Target, a DUF4254 domain-containing protein from Betaproteobacteria: MKASELVAFHDGAAPPSREAPWPPIEENHAANAKLWDEEDLARRRHAPDAEIVANKRAIDRLNQQRNDAAERIDEAFLERFAGQLRDEARLHSETPGMIVDRLSILALKIRAMGAQAARTDANASHLAACRDKLARLREQRADLARCLDELLADCAAGRARFKAYRQFKMYNDPALNPNLRK

Starting design, a 65-residue minibinder: NEEIKELLEELAEGSILIDYLLDTLDEEEFDEFAEYFLEETGGDFEDEDEAIEAFFRAYDEFKEQ

This is the structural model for those sequences.
Amino acid sequence: MKASELVAFHDGAAPPSREAPWPPIEENHAANAKLWDEEDLARRRHAPDAEIVANKRAIDRLNQQRNDAAERIDEAFLERFAGQLRDEARLHSETPGMIVDRLSILALKIRAMGAQAARTDANASHLAACRDKLARLREQRADLARCLDELLADCAAGRARFKAYRQFKMYNDPALNPNLRK
Amino acid sequence: NEEIKELLEELAEGSILIDYLLDTLDEEEFDEFAEYFLEETGGDFEDEDEAIEAFFRAYDEFKEQ
Repeated sequence: MKASELVAFHDGAAPPSREAPWPPIEENHAANAKLWDEEDLARRRHAPDAEIVANKRAIDRLNQQRNDAAERIDEAFLERFAGQLRDEARLHSETPGMIVDRLSILALKIRAMGAQAARTDANASHLAACRDKLARLREQRADLARCLDELLADCAAGRARFKAYRQFKMYNDPALNPNLRK
Repeated sequence: NEEIKELLEELAEGSILIDYLLDTLDEEEFDEFAEYFLEETGGDFEDEDEAIEAFFRAYDEFKEQ
């Protein structure tokens, strides 16, 4: 996988393959896009309490889906790099799944800032500030995309490694959660 | 002050939309918003949900000025 294909997918292109890691990449971006929409809905001042509660529960579910998809991206890459990863290699603290998630969010921010920069009902100073911020977001995405390509290349060459830290369900494990020791 | 700015950054870590809305503010606007947010809310919240709701309300009011 190349980061340029990921950026194109986040910008609306079809995924280039149905093979791993593309299914969890699609799930991660869909969860983030829905999170954006649900958080925007949660800004309603006059919504009934039941709708506010439903929005908060939807946000919780979507964050879980987002995080699960990022973990599956990491699992797919660990499987792909089986045999190339070396214990002596540099341990990279940010995993490919975490980077993909950050690139997904950057794509959503770029879309939203782009819409602000295209407004016809805002003053010239506001539009210039939006264009500057849009340029900064695009630079951040390009730099992060390059970092992803470099990490994946280094993993394939045995120069880097990462760990997929599967989230424990501590709250439901009596040995790990003092409040559940019974 | 610096404590309220740290709180705003923590909220952005937990919310994609808050992270974006803070990006819409330049450095001067962020300083002004941080003061506005402190004045309107006192900077004290019982939990993160209360702080998030207060953020959206204060941001919308700040941008309407």

The site is largely helical. Target residues Leu35, Trp36, Ile105, Ala112 and Met113 offer nonpolar surface, bordered by acidic Glu39 and Asp40 and basic Arg43, Arg45, Lys56, Lys109 and Lys133. The binder meets it mainly with its second and fourth helices. All structures and binding effects described here, however plausible, are computed rather than measured.

## Trial 1: position 56

As long as glutamate stands in place of Phe56, the binder is predicted to fall far short of the starting design. The ring, in the fourth helix, rests against target Arg43. Glutamate could in principle pair with that arginine, yet no reliable pose emerges, suggesting that ring packing matters more than opposite charge.

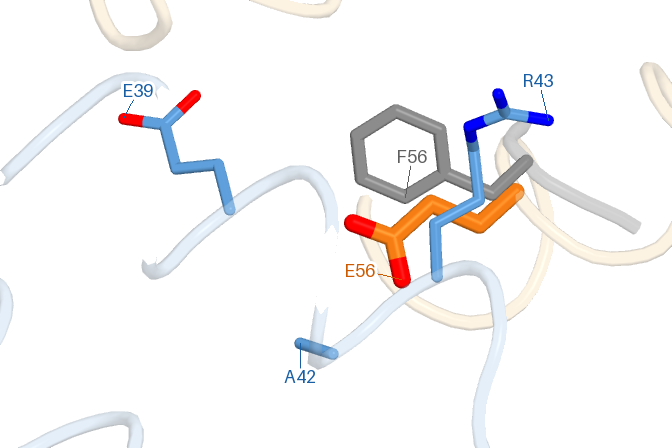
Glutamate in place of Phe56 near target Glu39, Ala42 and Arg43, with the old side chain gray, the new orange and target residues blue. Throughout, dashed lines are the polar contacts of just the one model drawn; the text counts only contacts that most of the models share.

## Trial 2: position 15

Lysine in place of Ser15 is thought to leave the binder much less able to bind. The serine, in the loop before the second helix, hydrogen-bonds to target Glu39. The variant cannot be placed with confidence; lysine may be too long for this spot despite its complementary charge.

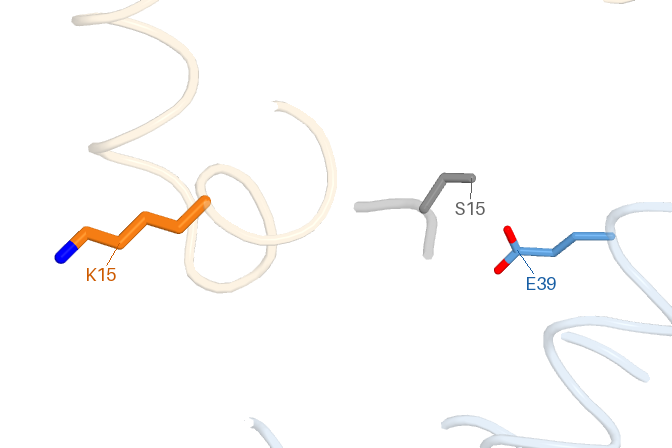
Lysine in place of Ser15 near target Glu39, with the variant laid onto the earlier pose.

## Trial 3: positions 17, 29 and 57

A variant with lysine in place of both Leu17 and Glu29, and proline in place of Arg57, shows inferior predicted binding. Lys17, in the second helix, gains a salt bridge to target Asp40 but loses leucine's packing against Glu39 and Arg43. Neither other new residue holds a steady contact, and proline may strain the fourth helix, so the cause is unresolved.

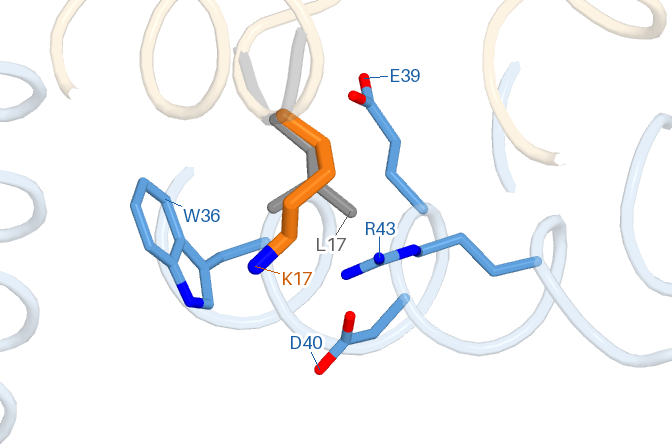
Lysine in place of Leu17 beside target Trp36, Glu39, Asp40 and Arg43.

## Trial 4: position 16

With aspartate in place of Ile16, the binder is expected to grip the target less well. Isoleucine lies against target Asn32, Leu35, Trp36 and Ile105, and its backbone hydrogen-bonds to Glu39. Aspartate keeps only Ile105, while binder Leu17 and Glu53 also lose contacts. A new salt bridge to target Arg66 apparently cannot repay the lost nonpolar fit.

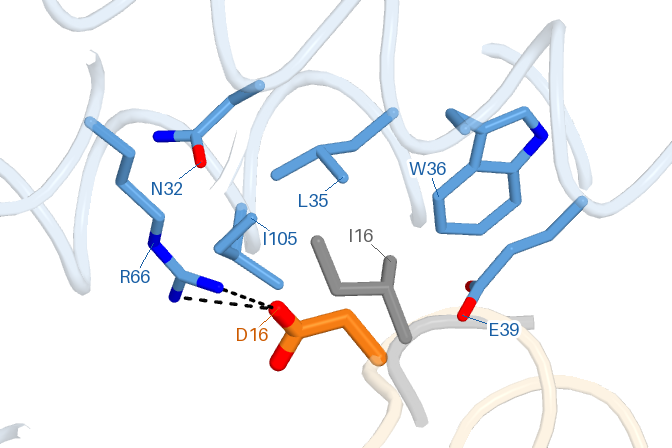
Aspartate in place of Ile16 among target Asn32, Leu35, Trp36, Glu39, Arg66 and Ile105.

## Trial 5: position 56

For predicted binding, tyrosine in place of Phe56 is beneficial, and this variant becomes the working design. The ring still lies against target Arg43, consistent with a preference for an aromatic face there. Binder Asp23 gains packing against target Lys109, while binder Glu53 loses its salt bridge to target Lys56. These shifts do not clearly explain the gain.

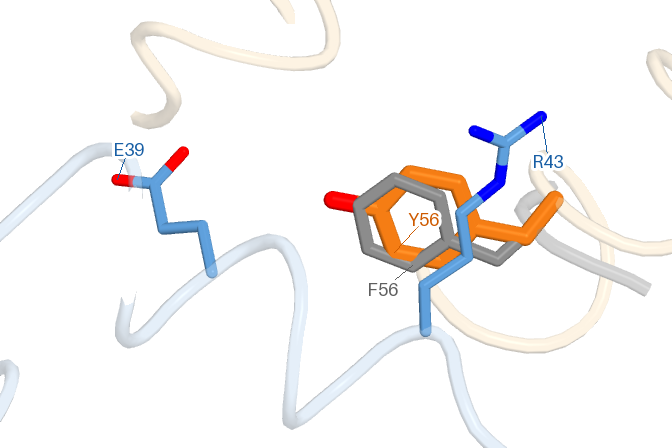
Tyrosine in place of Phe56 beside target Glu39 and Arg43.

## Trial 6: position 23

With glutamate in place of Asp23, the binder should track the working design closely, and aspartate stays. Either acid packs and forms a salt bridge with target Lys109, whose flexibility probably accommodates both lengths. Binder Tyr20 gains a hydrogen bond to the target's Met113 backbone, and binder Ile16 leaves target Asn32.

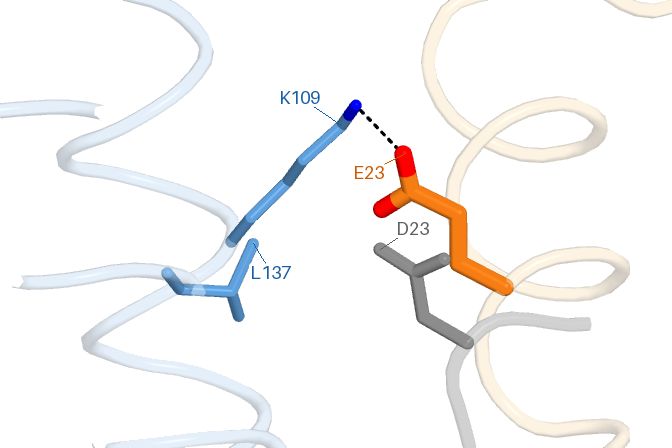
Glutamate in place of Asp23 near target Lys109 and Leu137.

## Trial 7: position 17

Phenylalanine in place of Leu17 is thought to weaken binding. It keeps leucine's contacts with target Trp36, Glu39, Asp40 and Arg43, although binder Asp23 loses its packing against target Lys109. The contacts explain little; a broad, rigid ring may simply fit less comfortably.

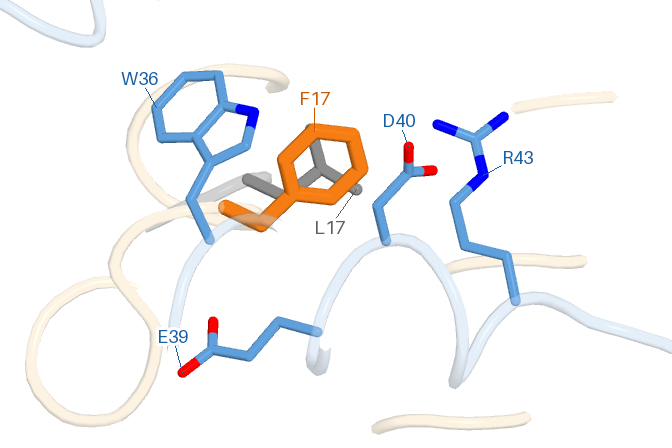
Phenylalanine in place of Leu17 beside target Trp36, Glu39, Asp40 and Arg43.

## Trial 8: positions 14, 19 and 57

Set against the working design, a variant with threonine in place of Gly14, serine in place of Asp19 and isoleucine in place of Arg57 has superior predicted binding. All three are carried forward. Thr14, like glycine, only grazes target Glu39. Ser19 exchanges a salt bridge with target Lys109 for a hydrogen bond, and binder Asp23 loses its packing there. Ile57 lies against target Arg45, where the starting arginine brought like charges together. No substitution can be credited alone.

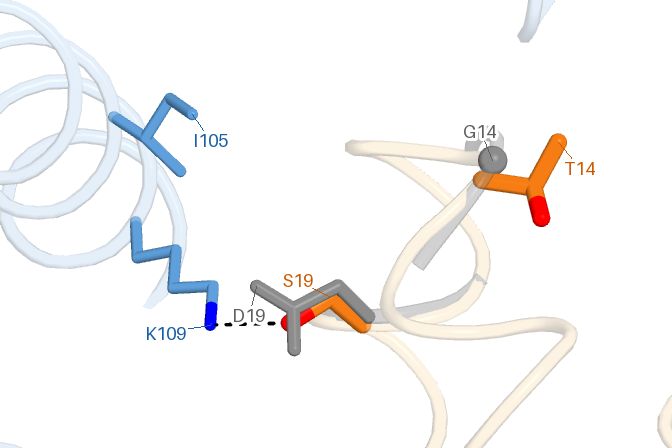
Serine in place of Asp19 and threonine in place of Gly14, shown with target Ile105 and Lys109.

## Trial 9: positions 16, 20 and 25

With asparagine in place of Ile16, glutamate in place of Tyr20 and tyrosine in place of Leu25, the modelled grip is far worse. No dependable pose remains. Leu25 was peripheral, but Ile16 and Tyr20 together covered the target's nonpolar surface, Tyr20 reaching Trp36, Lys109, Ala112 and Met113. Removing that cover is the likeliest cause.

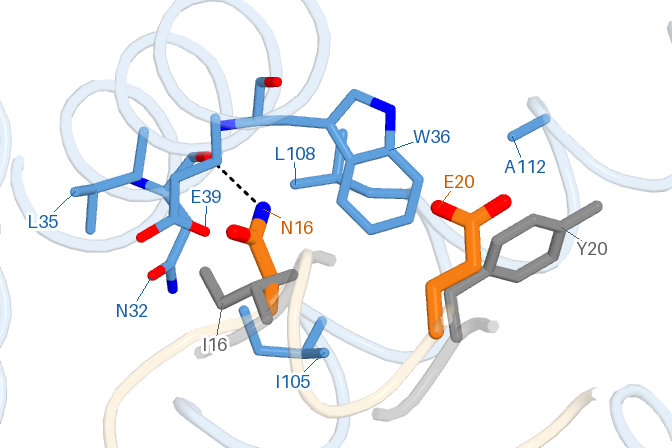
Asparagine in place of Ile16 and glutamate in place of Tyr20 near target Leu35, Trp36, Ile105 and Ala112.

## Trial 10: position 14

As far as predicted binding goes, serine in place of Thr14 is neutral, so threonine remains. Both residues, at the end of the first helix, merely brush target Glu39, and threonine's methyl group seems dispensable.

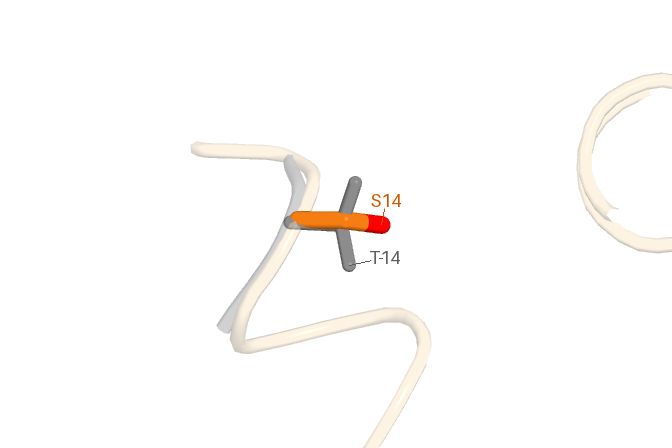
Serine in place of Thr14, with no target residue close enough to be drawn.

## Trial 11: position 15

As long as asparagine stands in place of Ser15, the binder is expected to underperform the working design. Asparagine still hydrogen-bonds to target Glu39 and also presses against it, while binder Tyr56 gains contacts with target Glu39 and Ala42. However, the backbones of binder Ile16 and Leu17 lose their hydrogen bonds to Glu39. Serine's small size probably lets that carboxylate approach the helix's exposed amide groups.

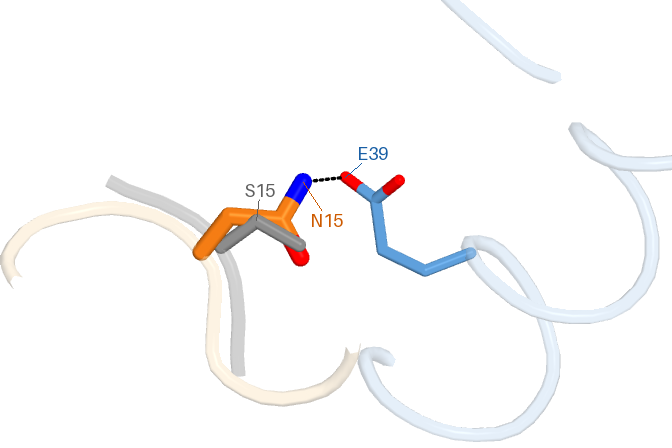
Asparagine in place of Ser15 beside target Glu39.

## Trial 12: position 14

Glutamine in place of Thr14 is thought to leave the binder just as able to bind, and is not adopted. The longer side chain only skims target Glu39 and Tyr171, consistent with a tolerant position at the rim.

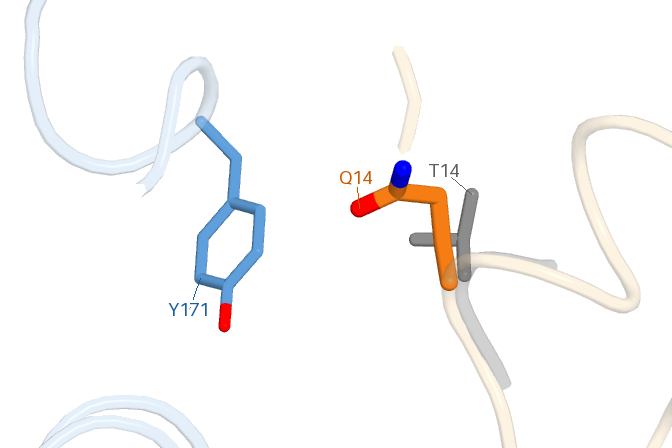
Glutamine in place of Thr14 near target Tyr171.

## Trial 13: positions 21, 23 and 59

A variant with lysine in place of Leu21, glutamate in place of Asp23 and asparagine in place of Tyr59 shows far inferior computed binding. Lys21 puts a positive charge beside target Arg43, where leucine had packed, and Asn59 loses tyrosine's faint contact with it. Glu23 keeps the salt bridge to target Lys109 and was neutral alone earlier, so suspicion falls on the other two.

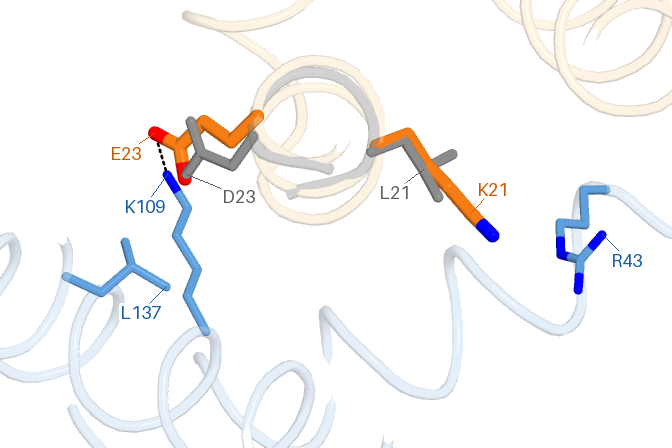
Glutamate in place of Asp23 and lysine in place of Leu21, with target Arg43, Lys109 and Leu137.

## Trial 14: position 16

With valine in place of Ile16, the predicted grip is worse. Valine retains target Leu35, Trp36, Ile105 and the backbone bond to Glu39, but misses Asn32; binder Glu48 gains a hydrogen bond to target Asn172. Since Asn32 was lost harmlessly in trial 6, less complete filling of the nonpolar patch is the likelier explanation.

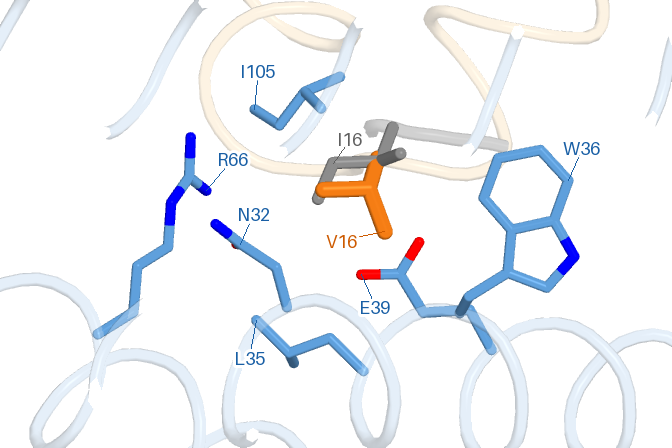
Valine in place of Ile16 among target Asn32, Leu35, Trp36, Glu39, Arg66 and Ile105.

## Trial 15: positions 17, 26 and 53

Together, glutamate in place of Leu17, methionine in place of Asp26 and glutamine in place of Glu53 are strongly detrimental to predicted binding. Glu17 forms a salt bridge with target Arg43, but leaves Trp36 and sits near the like-charged Asp40. Met26 and Gln53 make only glancing contacts, which points to position 17 without isolating it.

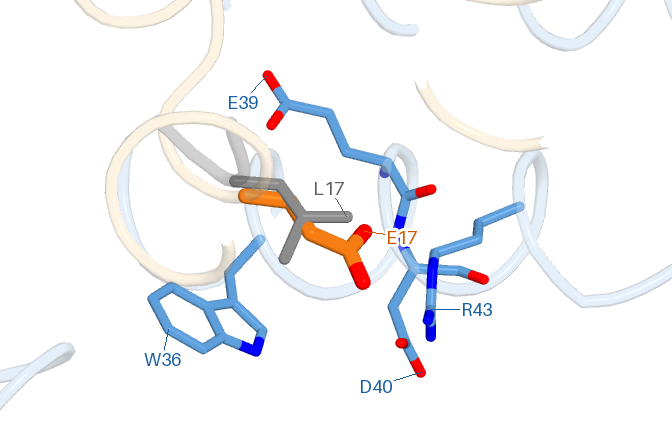
Glutamate in place of Leu17 beside target Trp36, Glu39, Asp40 and Arg43.

## Trial 16: position 17

With methionine in place of Leu17, the binder is predicted to outbind the working design, which it replaces. Methionine keeps the contacts with target Trp36, Glu39, Asp40 and Arg43. Binder Tyr56 now also reaches target Ala42, while binder Ile16 leaves target Asn32. A flexible, uncharged chain may settle among these residues better than leucine, a ring or either charge.

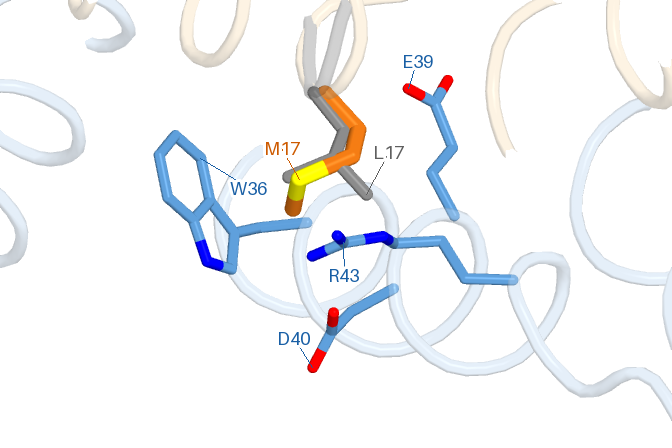
Methionine in place of Leu17 beside target Trp36, Glu39, Asp40 and Arg43.

## Trial 17: position 57

Leucine in place of Ile57 is thought to leave binding about the same, and isoleucine is kept. In this setting both only graze target Arg45, so their different branching probably matters little.

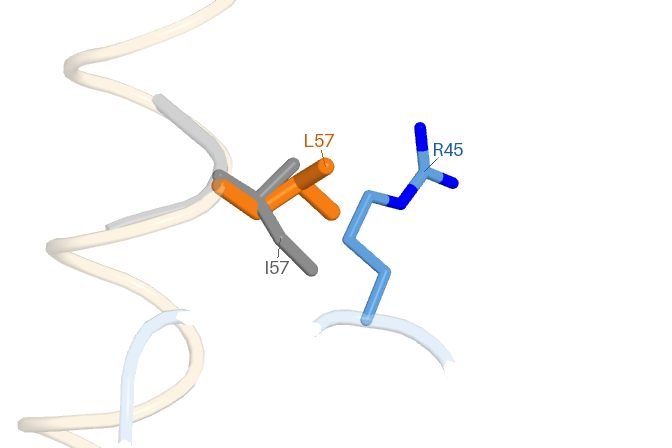
Leucine in place of Ile57 near target Arg45.

## Trial 18: positions 21, 29 and 49

A variant with alanine in place of Leu21, aspartate in place of Glu29 and isoleucine in place of Asp49 is far inferior in predicted binding. Ala21 no longer reaches target Arg43, Asp29 loses the salt bridge to target Lys133, and Ile49 trades one with target Lys56 for packing against Lys56 and Ile59. The pose shifts: binder Met17 leaves target Arg43, and binder Glu48 nears the like-charged target Glu39. The individual costs cannot be separated.

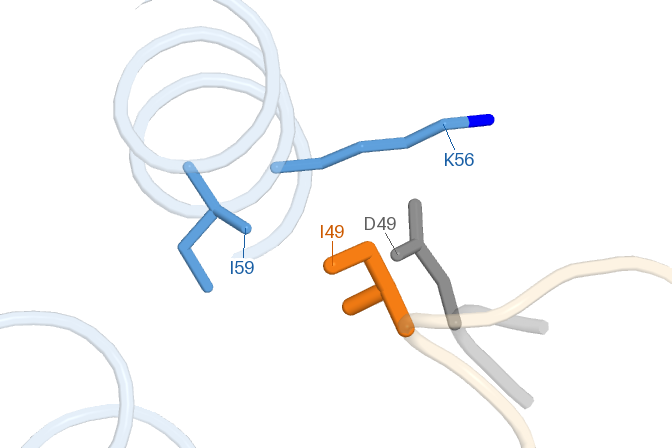
Isoleucine in place of Asp49 near target Lys56 and Ile59, with the old binder laid onto the new pose.

## What the target asks of a binder

The best design comes from trial 16 and carries Thr14, Met17, Ser19, Tyr56 and Ile57. Its interface is confidently modelled, and its predicted binding far exceeds the starting design's.

Final design: NEEIKELLEELAETSIMISYLLDTLDEEEFDEFAEYFLEETGGDFEDEDEAIEAFYIAYDEFKEQ

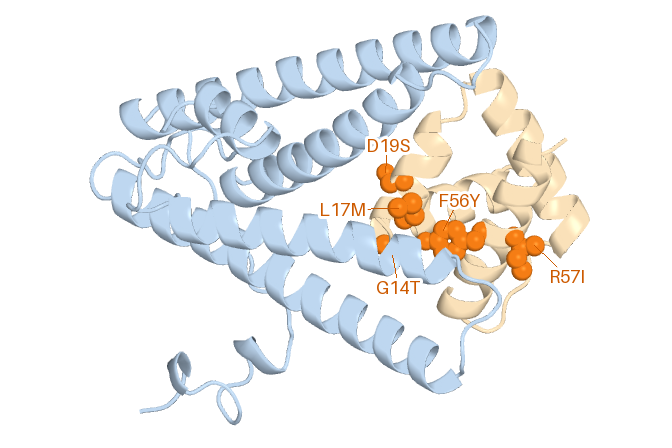
The final complex, with the target pale blue, the binder pale orange and side chains that differ from the start as orange spheres.

The predictions favor a small serine at binder position 15, which joins the backbones of residues 16 and 17 in holding target Glu39. They favor isoleucine at 16 against target Leu35, Trp36 and Ile105, flexible methionine at 17 between Trp36 and Arg43, and tyrosine at 56 against Arg43. Binder Tyr20 and Leu21 appear worth keeping, though they were changed only in combinations.

Around this core, the favored design meets target Lys109 with Ser19 and Asp23, and target Lys133, Lys56 and Arg43 with Glu29, Asp49 and Asp60 respectively. Position 23 accepts either acid, 57 accepts isoleucine or leucine, and 14 tolerates several polar residues. The predictions disfavor longer side chains at 15, valine at 16, phenylalanine at 17 and charges in the packed core, even where a salt bridge is available.